Client: The target is a YdhG-like domain-containing protein.

Target sequence: MTPKTMPTDVPVEEFLATLDARRSAEGARLVELFRSETGADAVMWGPTMIGFGQYAYRYASGHEGVWPRAAFSPRKAKLSFYGLQTHPEAAALLERLGPHTTGVDCVYVNRLDAIDEDVLRELVRLSWATTEERAV

Starting minibinder: GKELILEISAIRDDDGGFIADFRLSNEPPMPEPVDIDTPEELEKYIKEMKAYAEEVQKEEEKAQ

Predicted starting complex, target first:
Amino acid sequence: MTPKTMPTDVPVEEFLATLDARRSAEGARLVELFRSETGADAVMWGPTMIGFGQYAYRYASGHEGVWPRAAFSPRKAKLSFYGLQTHPEAAALLERLGPHTTGVDCVYVNRLDAIDEDVLRELVRLSWATTEERAV
Amino acid sequence: GKELILEISAIRDDDGGFIADFRLSNEPPMPEPVDIDTPEELEKYIKEMKAYAEEVQKEEEKAQ
Repeated sequence: MTPKTMPTDVPVEEFLATLDARRSAEGARLVELFRSETGADAVMWGPTMIGFGQYAYRYASGHEGVWPRAAFSPRKAKLSFYGLQTHPEAAALLERLGPHTTGVDCVYVNRLDAIDEDVLRELVRLSWATTEERAV
Repeated sequence: GKELILEISAIRDDDGGFIADFRLSNEPPMPEPVDIDTPEELEKYIKEMKAYAEEVQKEEEKAQ
């Protein structure tokens, strides 16, 4: 079975310091943006994901785990955002976000300065709300 | 349900590689998105995610 991504005790600032200057500054800005919208502290999940809060999931078989309620990962080529497509209103907001591409869960953005941060705040707020009942 | 749905996405990077994620029945018990350098590594990623999904499916069927 593939290992699950889990919270770590690595300080987020320590991870951000490993990135180039632009990504490090973008990551710091996003941490503040996510903290403002969620009220949660930033936690490293695995080697590169910065998550806020957590919620529980469970398959019928009893397999279960946790995932961050809101999260992003500053990667070399892209900023990856998790869970921004789940809320029914997300599609309309994504149309106004600015340049991006979508995976099956992630939304990918090349540069933070190319997108509308107010729209991103709304997307984060919606993502946060969709997991409220499963929050742990 | 009885049948799990595996979704995999791979998006080509500017460098000629890929960034990939997956989802199993709308739950994301996955590693972080994976930077993939070559098509051969992408095939390996897809095979690994399919194997994971098959394992979970087998256990879901046992839980009935």

Consultant: Every structure and binding outcome here is predicted from a computed model, not measured.

Client: The first round is E27Y. The binder's loop residue Glu27 rests against target Tyr59 and forms a salt bridge with Arg134. Does the mutation improve complementarity?

Consultant: No, predicted binding is essentially unchanged, so the starting design remains the running best. Tyr27 still meets target Tyr59 but gives up the salt bridge, while binder Asp21 gains a hydrogen bond to target Tyr108, perhaps an even trade.

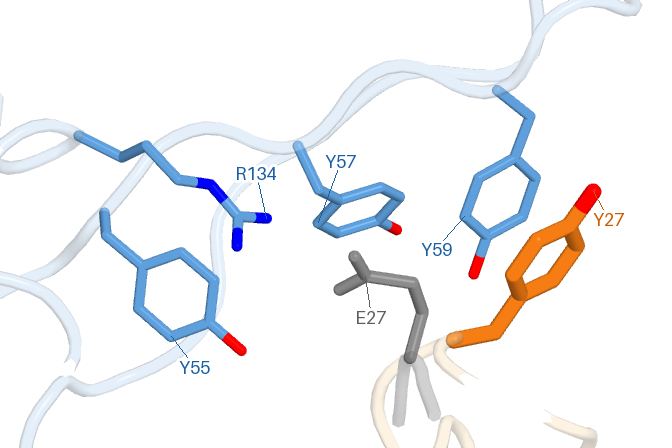
E27Y near target Tyr59 and Arg134, with the old side chain gray, the new one orange and target residues blue. Dashes in these pictures mark polar contacts in a single prediction; the text follows the consensus of the predictions, so the two can differ.

Client: Next come D13L and P33A. Asp13, on the binder's first strand, touches target Ala77. The binder's loop residue Pro33 meets target Tyr82 and has a backbone hydrogen bond to Arg75. How does binding shift, if at all?

Consultant: It shifts upward in the prediction, and both mutations enter the running best. Leu13 keeps the contact with target Ala77, while the Ala33 backbone bonds to both target Arg75 and Tyr82. Leucine plausibly suits a nonpolar neighbor, and replacing proline frees a backbone NH for bonding, but neither mutation can be credited alone.

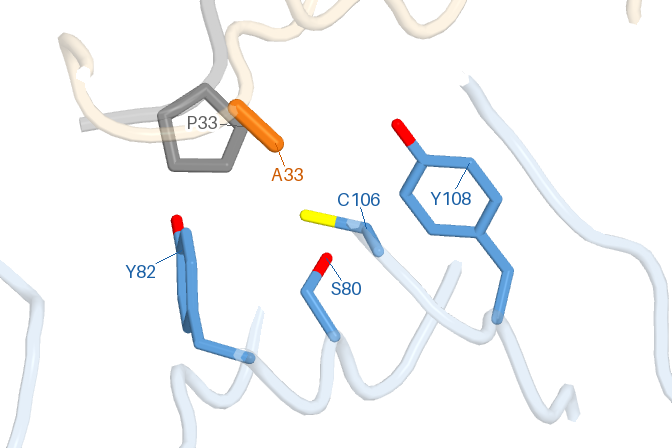
P33A beside target Ser80, Tyr82, Cys106 and Tyr108.

Client: Would D21N, D35Q and E48T strengthen the grip? The binder's second-strand Asp21 hydrogen-bonds to the backbone of target Val104, Asp105 and Cys106. Its third-strand Asp35 pairs with target Arg75, and its helical Glu48 grazes target Thr2.

Consultant: No, the predicted grip is far weaker, so the running best stands. The variant cannot be reliably placed on the target. Neutralizing both aspartates may undermine the backbone bonds and the salt bridge, though the mutations' effects can't be separated.

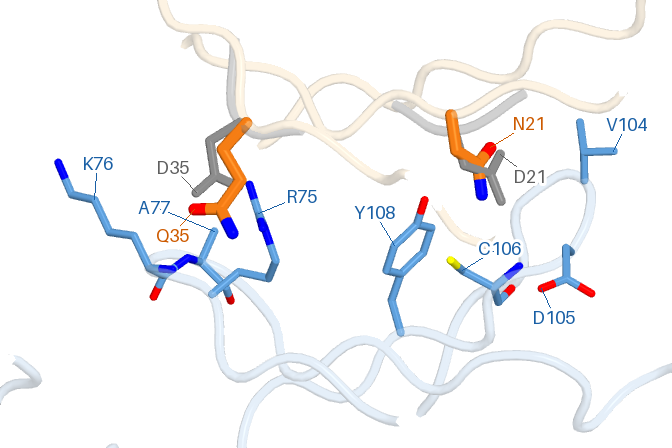
D21N and D35Q laid onto the earlier pose, near target Arg75 and Val104 through Cys106.

Client: The binder's loop residue Met30 lies against target Asp105. Does M30P improve the fit?

Consultant: No, modelled binding is about the same, so Met30 stays. Pro30 touches target Trp67 while the binder's Pro29 loses that contact, which suggests one proline merely takes over from the other.

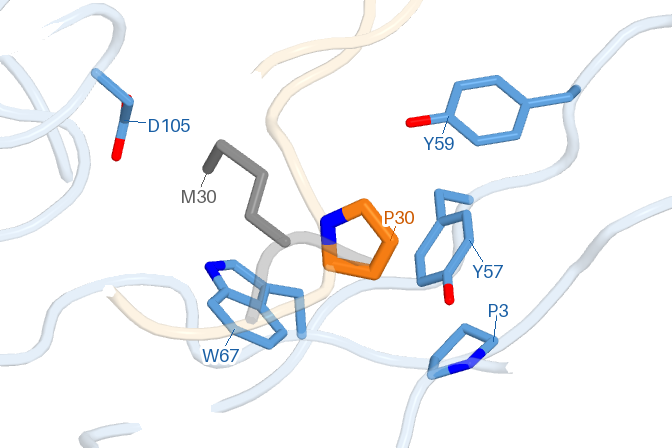
M30P near target Trp67 and Asp105.

Client: In the running best, binder Glu27 touches only target Tyr59. Can you tell me how binding shifts with E27Y in this setting?

Consultant: Predicted binding shifts upward, and Tyr27 is kept. It lies against target Tyr59, and binder Glu32 and Glu60 gain hydrogen bonds to target Thr5 and the Ser61 backbone, respectively. This time there is no salt bridge to sacrifice, which may be why the same mutation fares differently.

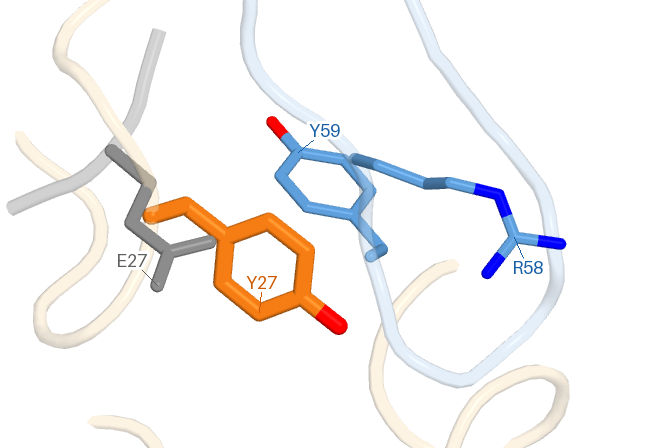
E27Y beside target Arg58 and Tyr59.

Client: Lys58, on the binder's helix, has no lasting contact with the target. Would K58A tighten the grip?

Consultant: Yes, it strengthens computed binding and joins the running best. Ala58 makes no lasting contact either, and binder Pro31 stops touching target Asp105, so the contacts don't explain the gain.

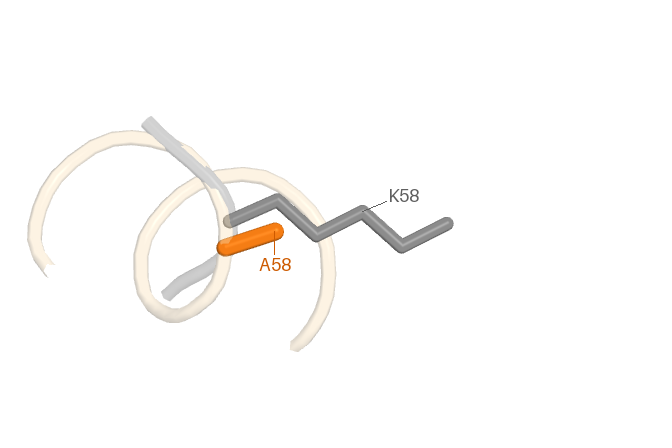
K58A, with no target residue close enough to draw.

Client: Now I5T, M30A and E55K. In the binder's loops, Ile5 has no regular partner and Met30 touches target Trp67 and Asp105. Its helical Glu55 contacts target Met1 and bonds to that residue's backbone. Does complementarity improve?

Consultant: Yes, predicted binding improves, and all three carry forward. Ala30 keeps only target Asp105, while binder Thr5 and Lys55 have no steady partners. Elsewhere, binder Ile11 reaches target Thr101, Leu13 reaches target Lys78, and Tyr27 hydrogen-bonds to target His63. A smaller residue 30 might let the binder settle differently, but its share isn't isolated.

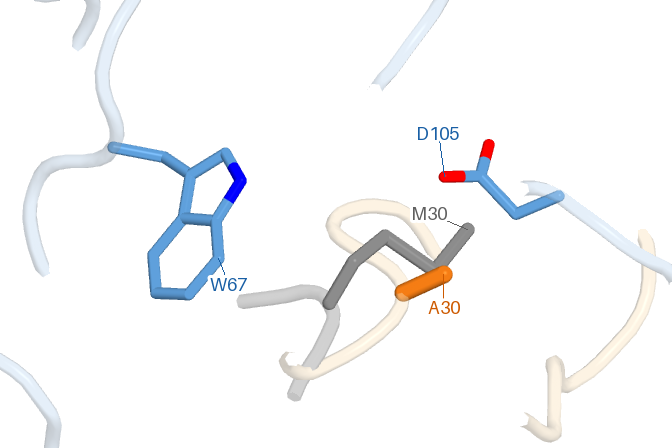
M30A beside target Trp67 and Asp105.

Client: Phe22, on the binder's second strand, only brushes target Val104. Which way, if any, does F22W move binding?

Consultant: Sharply downward in the prediction, so Phe22 stays. Trp22 finds no stable target contact, and the hydrogen bond from binder Tyr27 switches from target His63 to Ser61. The larger ring may disturb the binder's own packing and displace interface residues.

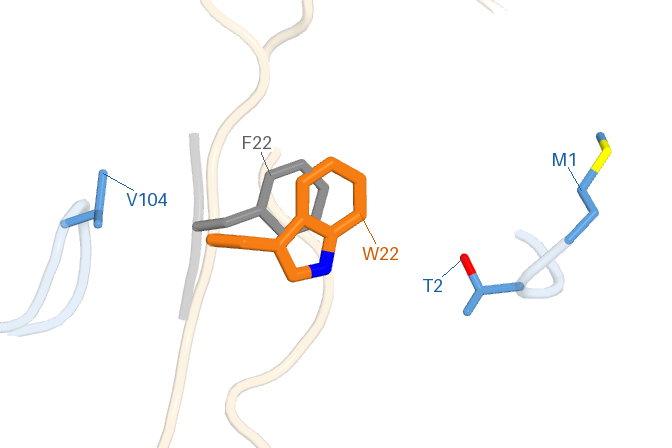
F22W with target Met1, Thr2 and Val104.

Client: The binder's first-strand Leu13 rests on target Ala77 and Lys78. Would L13S strengthen the hold?

Consultant: No, the expected hold is much weaker, and Leu13 is retained. Ser13 only skims target Ala77 and no longer reaches Lys78. A small polar group probably cannot cover the alanine's methyl group and the lysine's hydrocarbon stem as leucine does.

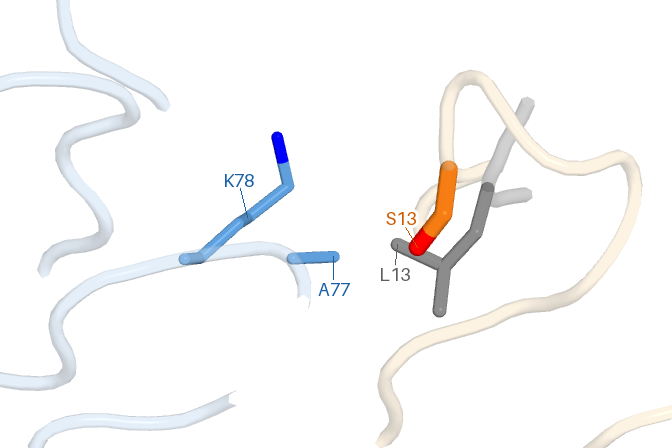
L13S beside target Ala77 and Lys78.

Client: Do F22E, R23M and E32N improve the fit? Like binder Phe22, its strand neighbor Arg23 meets target Val104. The binder's loop residue Glu32 bonds to target Thr5 and lies against target Met49 and Tyr82.

Consultant: No, computed binding is far worse, and none is kept. There is no trustworthy bound arrangement to inspect. A charge in place of Phe22 could destabilize the fold, and the shorter Asn32 might miss its partners, but both ideas are conjecture.

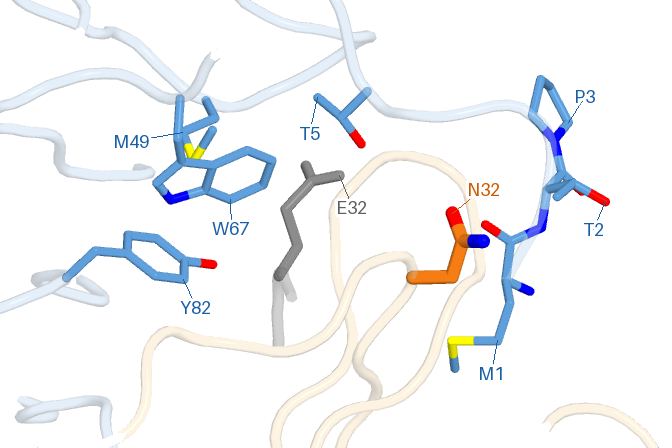
E32N laid onto the earlier pose, near target Thr5, Met49 and Tyr82.

Client: This round combines A20Y, Y27F and D35E. The binder's second-strand Ala20 grazes target Tyr108, its Tyr27 meets target Tyr59 and bonds to His63, and its Asp35 forms the salt bridge with target Arg75. Does binding shift?

Consultant: It shifts steeply downward in the prediction, leaving the running best as it is. The model gives no dependable placement, so the new contacts are unknown. Tyr20 may crowd its surroundings, Phe27 lacks the hydroxyl for a hydrogen bond, and Glu35 may hold its charge too far out. Any of these could contribute.

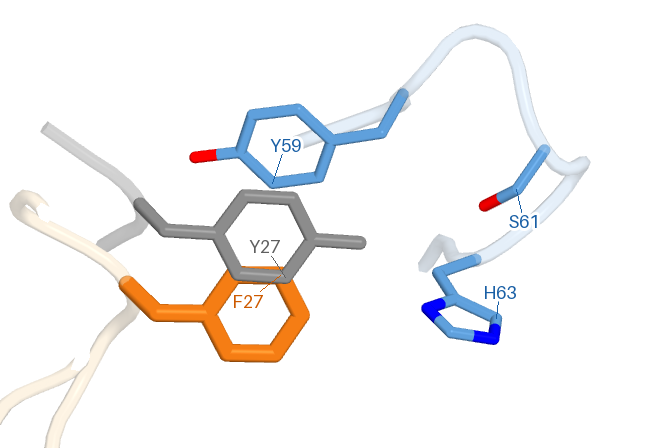
Y27F laid onto the earlier pose, near target Tyr59, Ser61 and His63.

Client: The binder's loop residue Pro29 sits against target Tyr57 and Trp67. Would P29E firm up the grip?

Consultant: No, it greatly weakens the modelled grip, so Pro29 stays. Glu29 touches both rings and adds a hydrogen bond to target Tyr59, but binder Pro28 loses its backbone bond to that tyrosine, and Tyr27 its bond to target His63. A flexible, charged residue likely suits this aromatic patch poorly and lets the loop change shape.

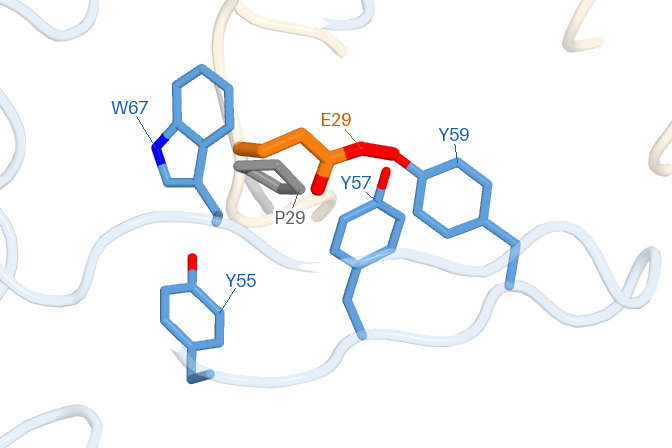
P29E among target Tyr55, Tyr57, Tyr59 and Trp67.

Client: Next are R23V and A33W. Binder Arg23 touches target Val104, while Ala33 touches target Tyr108 and bonds through its backbone to target Arg75 and Tyr82. Is complementarity better?

Consultant: No, predicted binding worsens greatly, and both are dropped. Val23 contacts target Val104 and Asp105, while Trp33 lies against target Met49 without either backbone bond. Binder Ile11, Leu13 and Tyr27 lose contacts too. The bulky ring may push the binder out of position, although this pair doesn't isolate it.

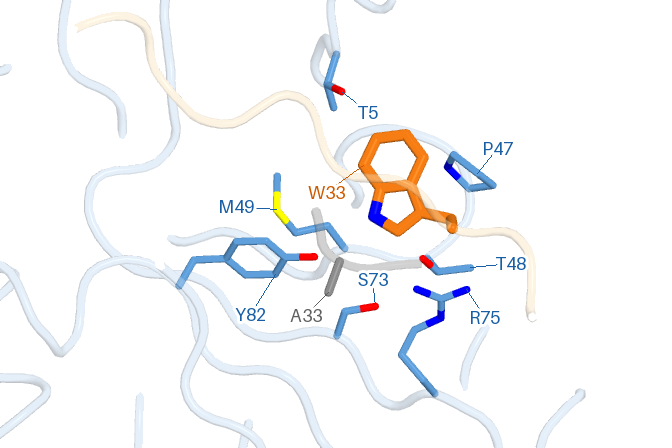
A33W near target Met49, Arg75 and Tyr82, with the old binder laid onto the new pose.

Client: How does binding move with A33F alone, replacing that same alanine beside target Arg75, Tyr82 and Tyr108?

Consultant: It moves far downward in the model, so Ala33 remains. Phe33 meets target Thr5, Pro47 and Met49 instead, and both backbone bonds disappear. Here one mutation is enough, which suggests that a large ring doesn't fit where the backbone must approach the target closely.

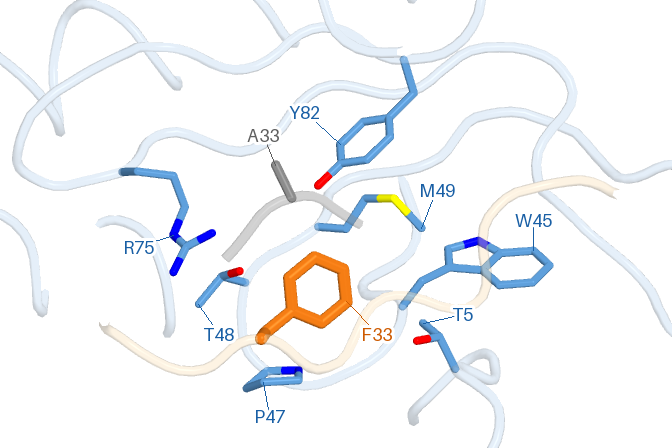
A33F near target Thr5, Pro47 and Met49, with the old binder laid onto the new pose.

Client: Would Y27V, P28I and A33F together strengthen the hold? In that binder loop, Tyr27 engages target Tyr59 and His63, the Pro28 backbone bonds to target Tyr59, and Ala33 has the contacts just described.

Consultant: No, the predicted hold is far weaker, and the running best is unchanged. Val27 touches target Tyr57 and Tyr59, Ile28 merely brushes target Trp67 and Asp105, and Phe33 scarcely reaches target Arg75. All three positions lose their hydrogen bonds, and the added nonpolar surface apparently doesn't compensate.

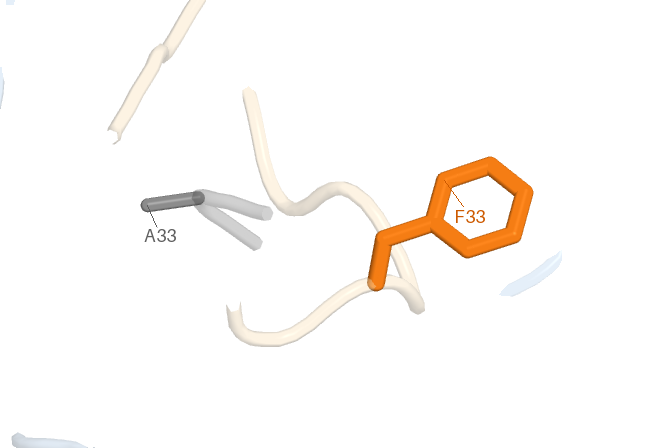
A33F with the old binder laid onto the new pose and no target residue close enough to draw.

Client: Back at binder Pro29, against target Tyr57 and Trp67, does P29F improve the match?

Consultant: No, computed binding is much worse, and the proline is kept. Phe29 touches the same two rings, but binder Pro28 loses its backbone bond to target Tyr59. Proline's hold on the loop's shape seems to matter more than offering an aromatic partner.

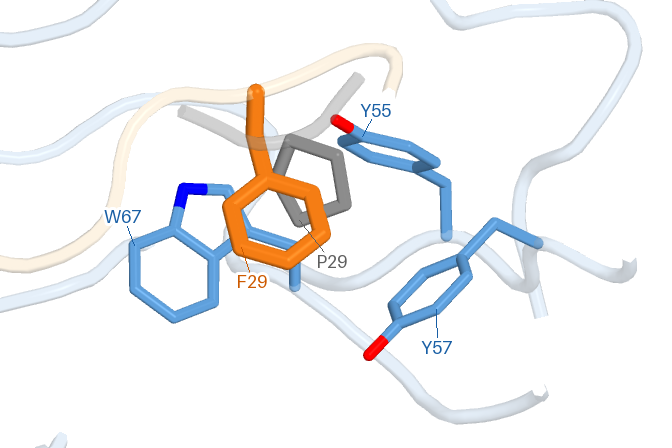
P29F beside target Tyr55, Tyr57 and Trp67.

Client: What happens to binding with P29L and V56I? Pro29 has those same partners, and Val56, on the binder's helix, rests against target His63.

Consultant: Predicted binding falls sharply, so neither carries forward. Leu29 still meets target Tyr57 and Trp67, while Ile56 has no consistent contact. The hydrogen bonds from binder Tyr27 and Pro28 are lost. V56I may contribute, but every replacement of Pro29 costs the Pro28 backbone bond, which again points to loop shape.

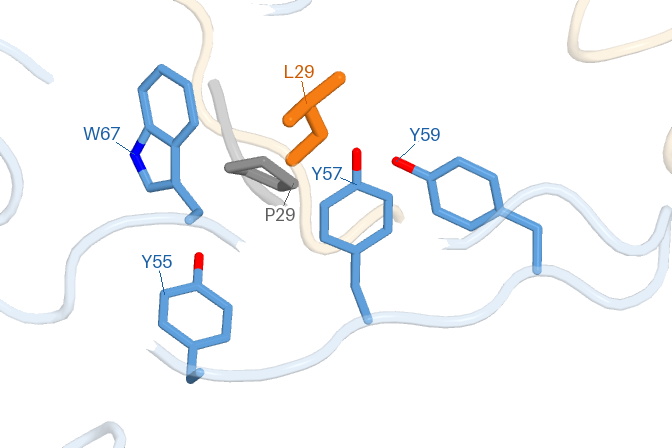
P29L among target Tyr55, Tyr57, Tyr59 and Trp67.

Client: Which design is best overall?

Consultant: The running best from the seventh round, carrying I5T, D13L, E27Y, M30A, P33A, E55K and K58A. It is predicted to bind far better than the starting design, and its interface is modelled with confidence.

Final sequence: GKELTLEISAIRLDDGGFIADFRLSNYPPAPEAVDIDTPEELEKYIKEMKAYAEKVQAEEEKAQ

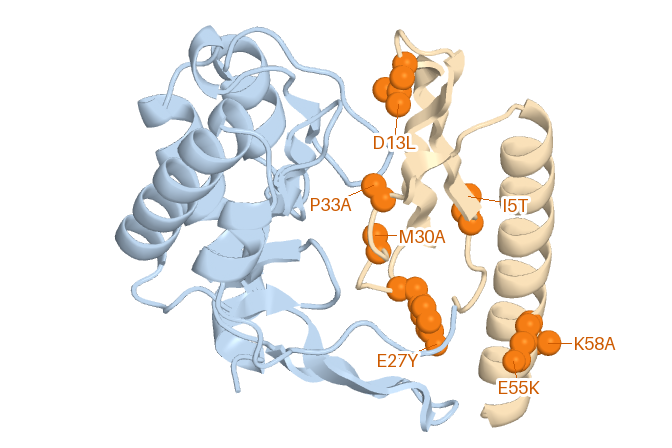
The whole final complex, with the target pale blue, the binder pale orange and side chains that differ from the start as orange spheres.

Client: What does this target want from a binder?

Consultant: On the binder's strands, the predictions favor nonpolar side chains at 11, 13 and 19, covering target Ala77, Lys78, Thr101 and Tyr108, with the clearest evidence for Leu13. They also favor keeping Asp21 against the backbone of target Val104 through Cys106, and Asp35 opposite target Arg75, although those aspartates are only changed in combinations.

In the binder's loop, they favor tyrosine at 27 for target Tyr59 and His63, proline at 29 against target Tyr57 and Trp67, and a small alanine at 33 whose backbone can reach target Arg75 and Tyr82. Binder Pro28 and Glu32 add hydrogen bonds nearby, while the helix contributes Glu59 and Glu60, bonding to target His63 and Ser61.

The predictions disfavor large rings at binder position 33, serine at 13, and replacing Pro29 or Phe22, even though the phenylalanine hardly meets the target. Extra side-chain contact appears to be a poor exchange for the loop's backbone hydrogen bonds.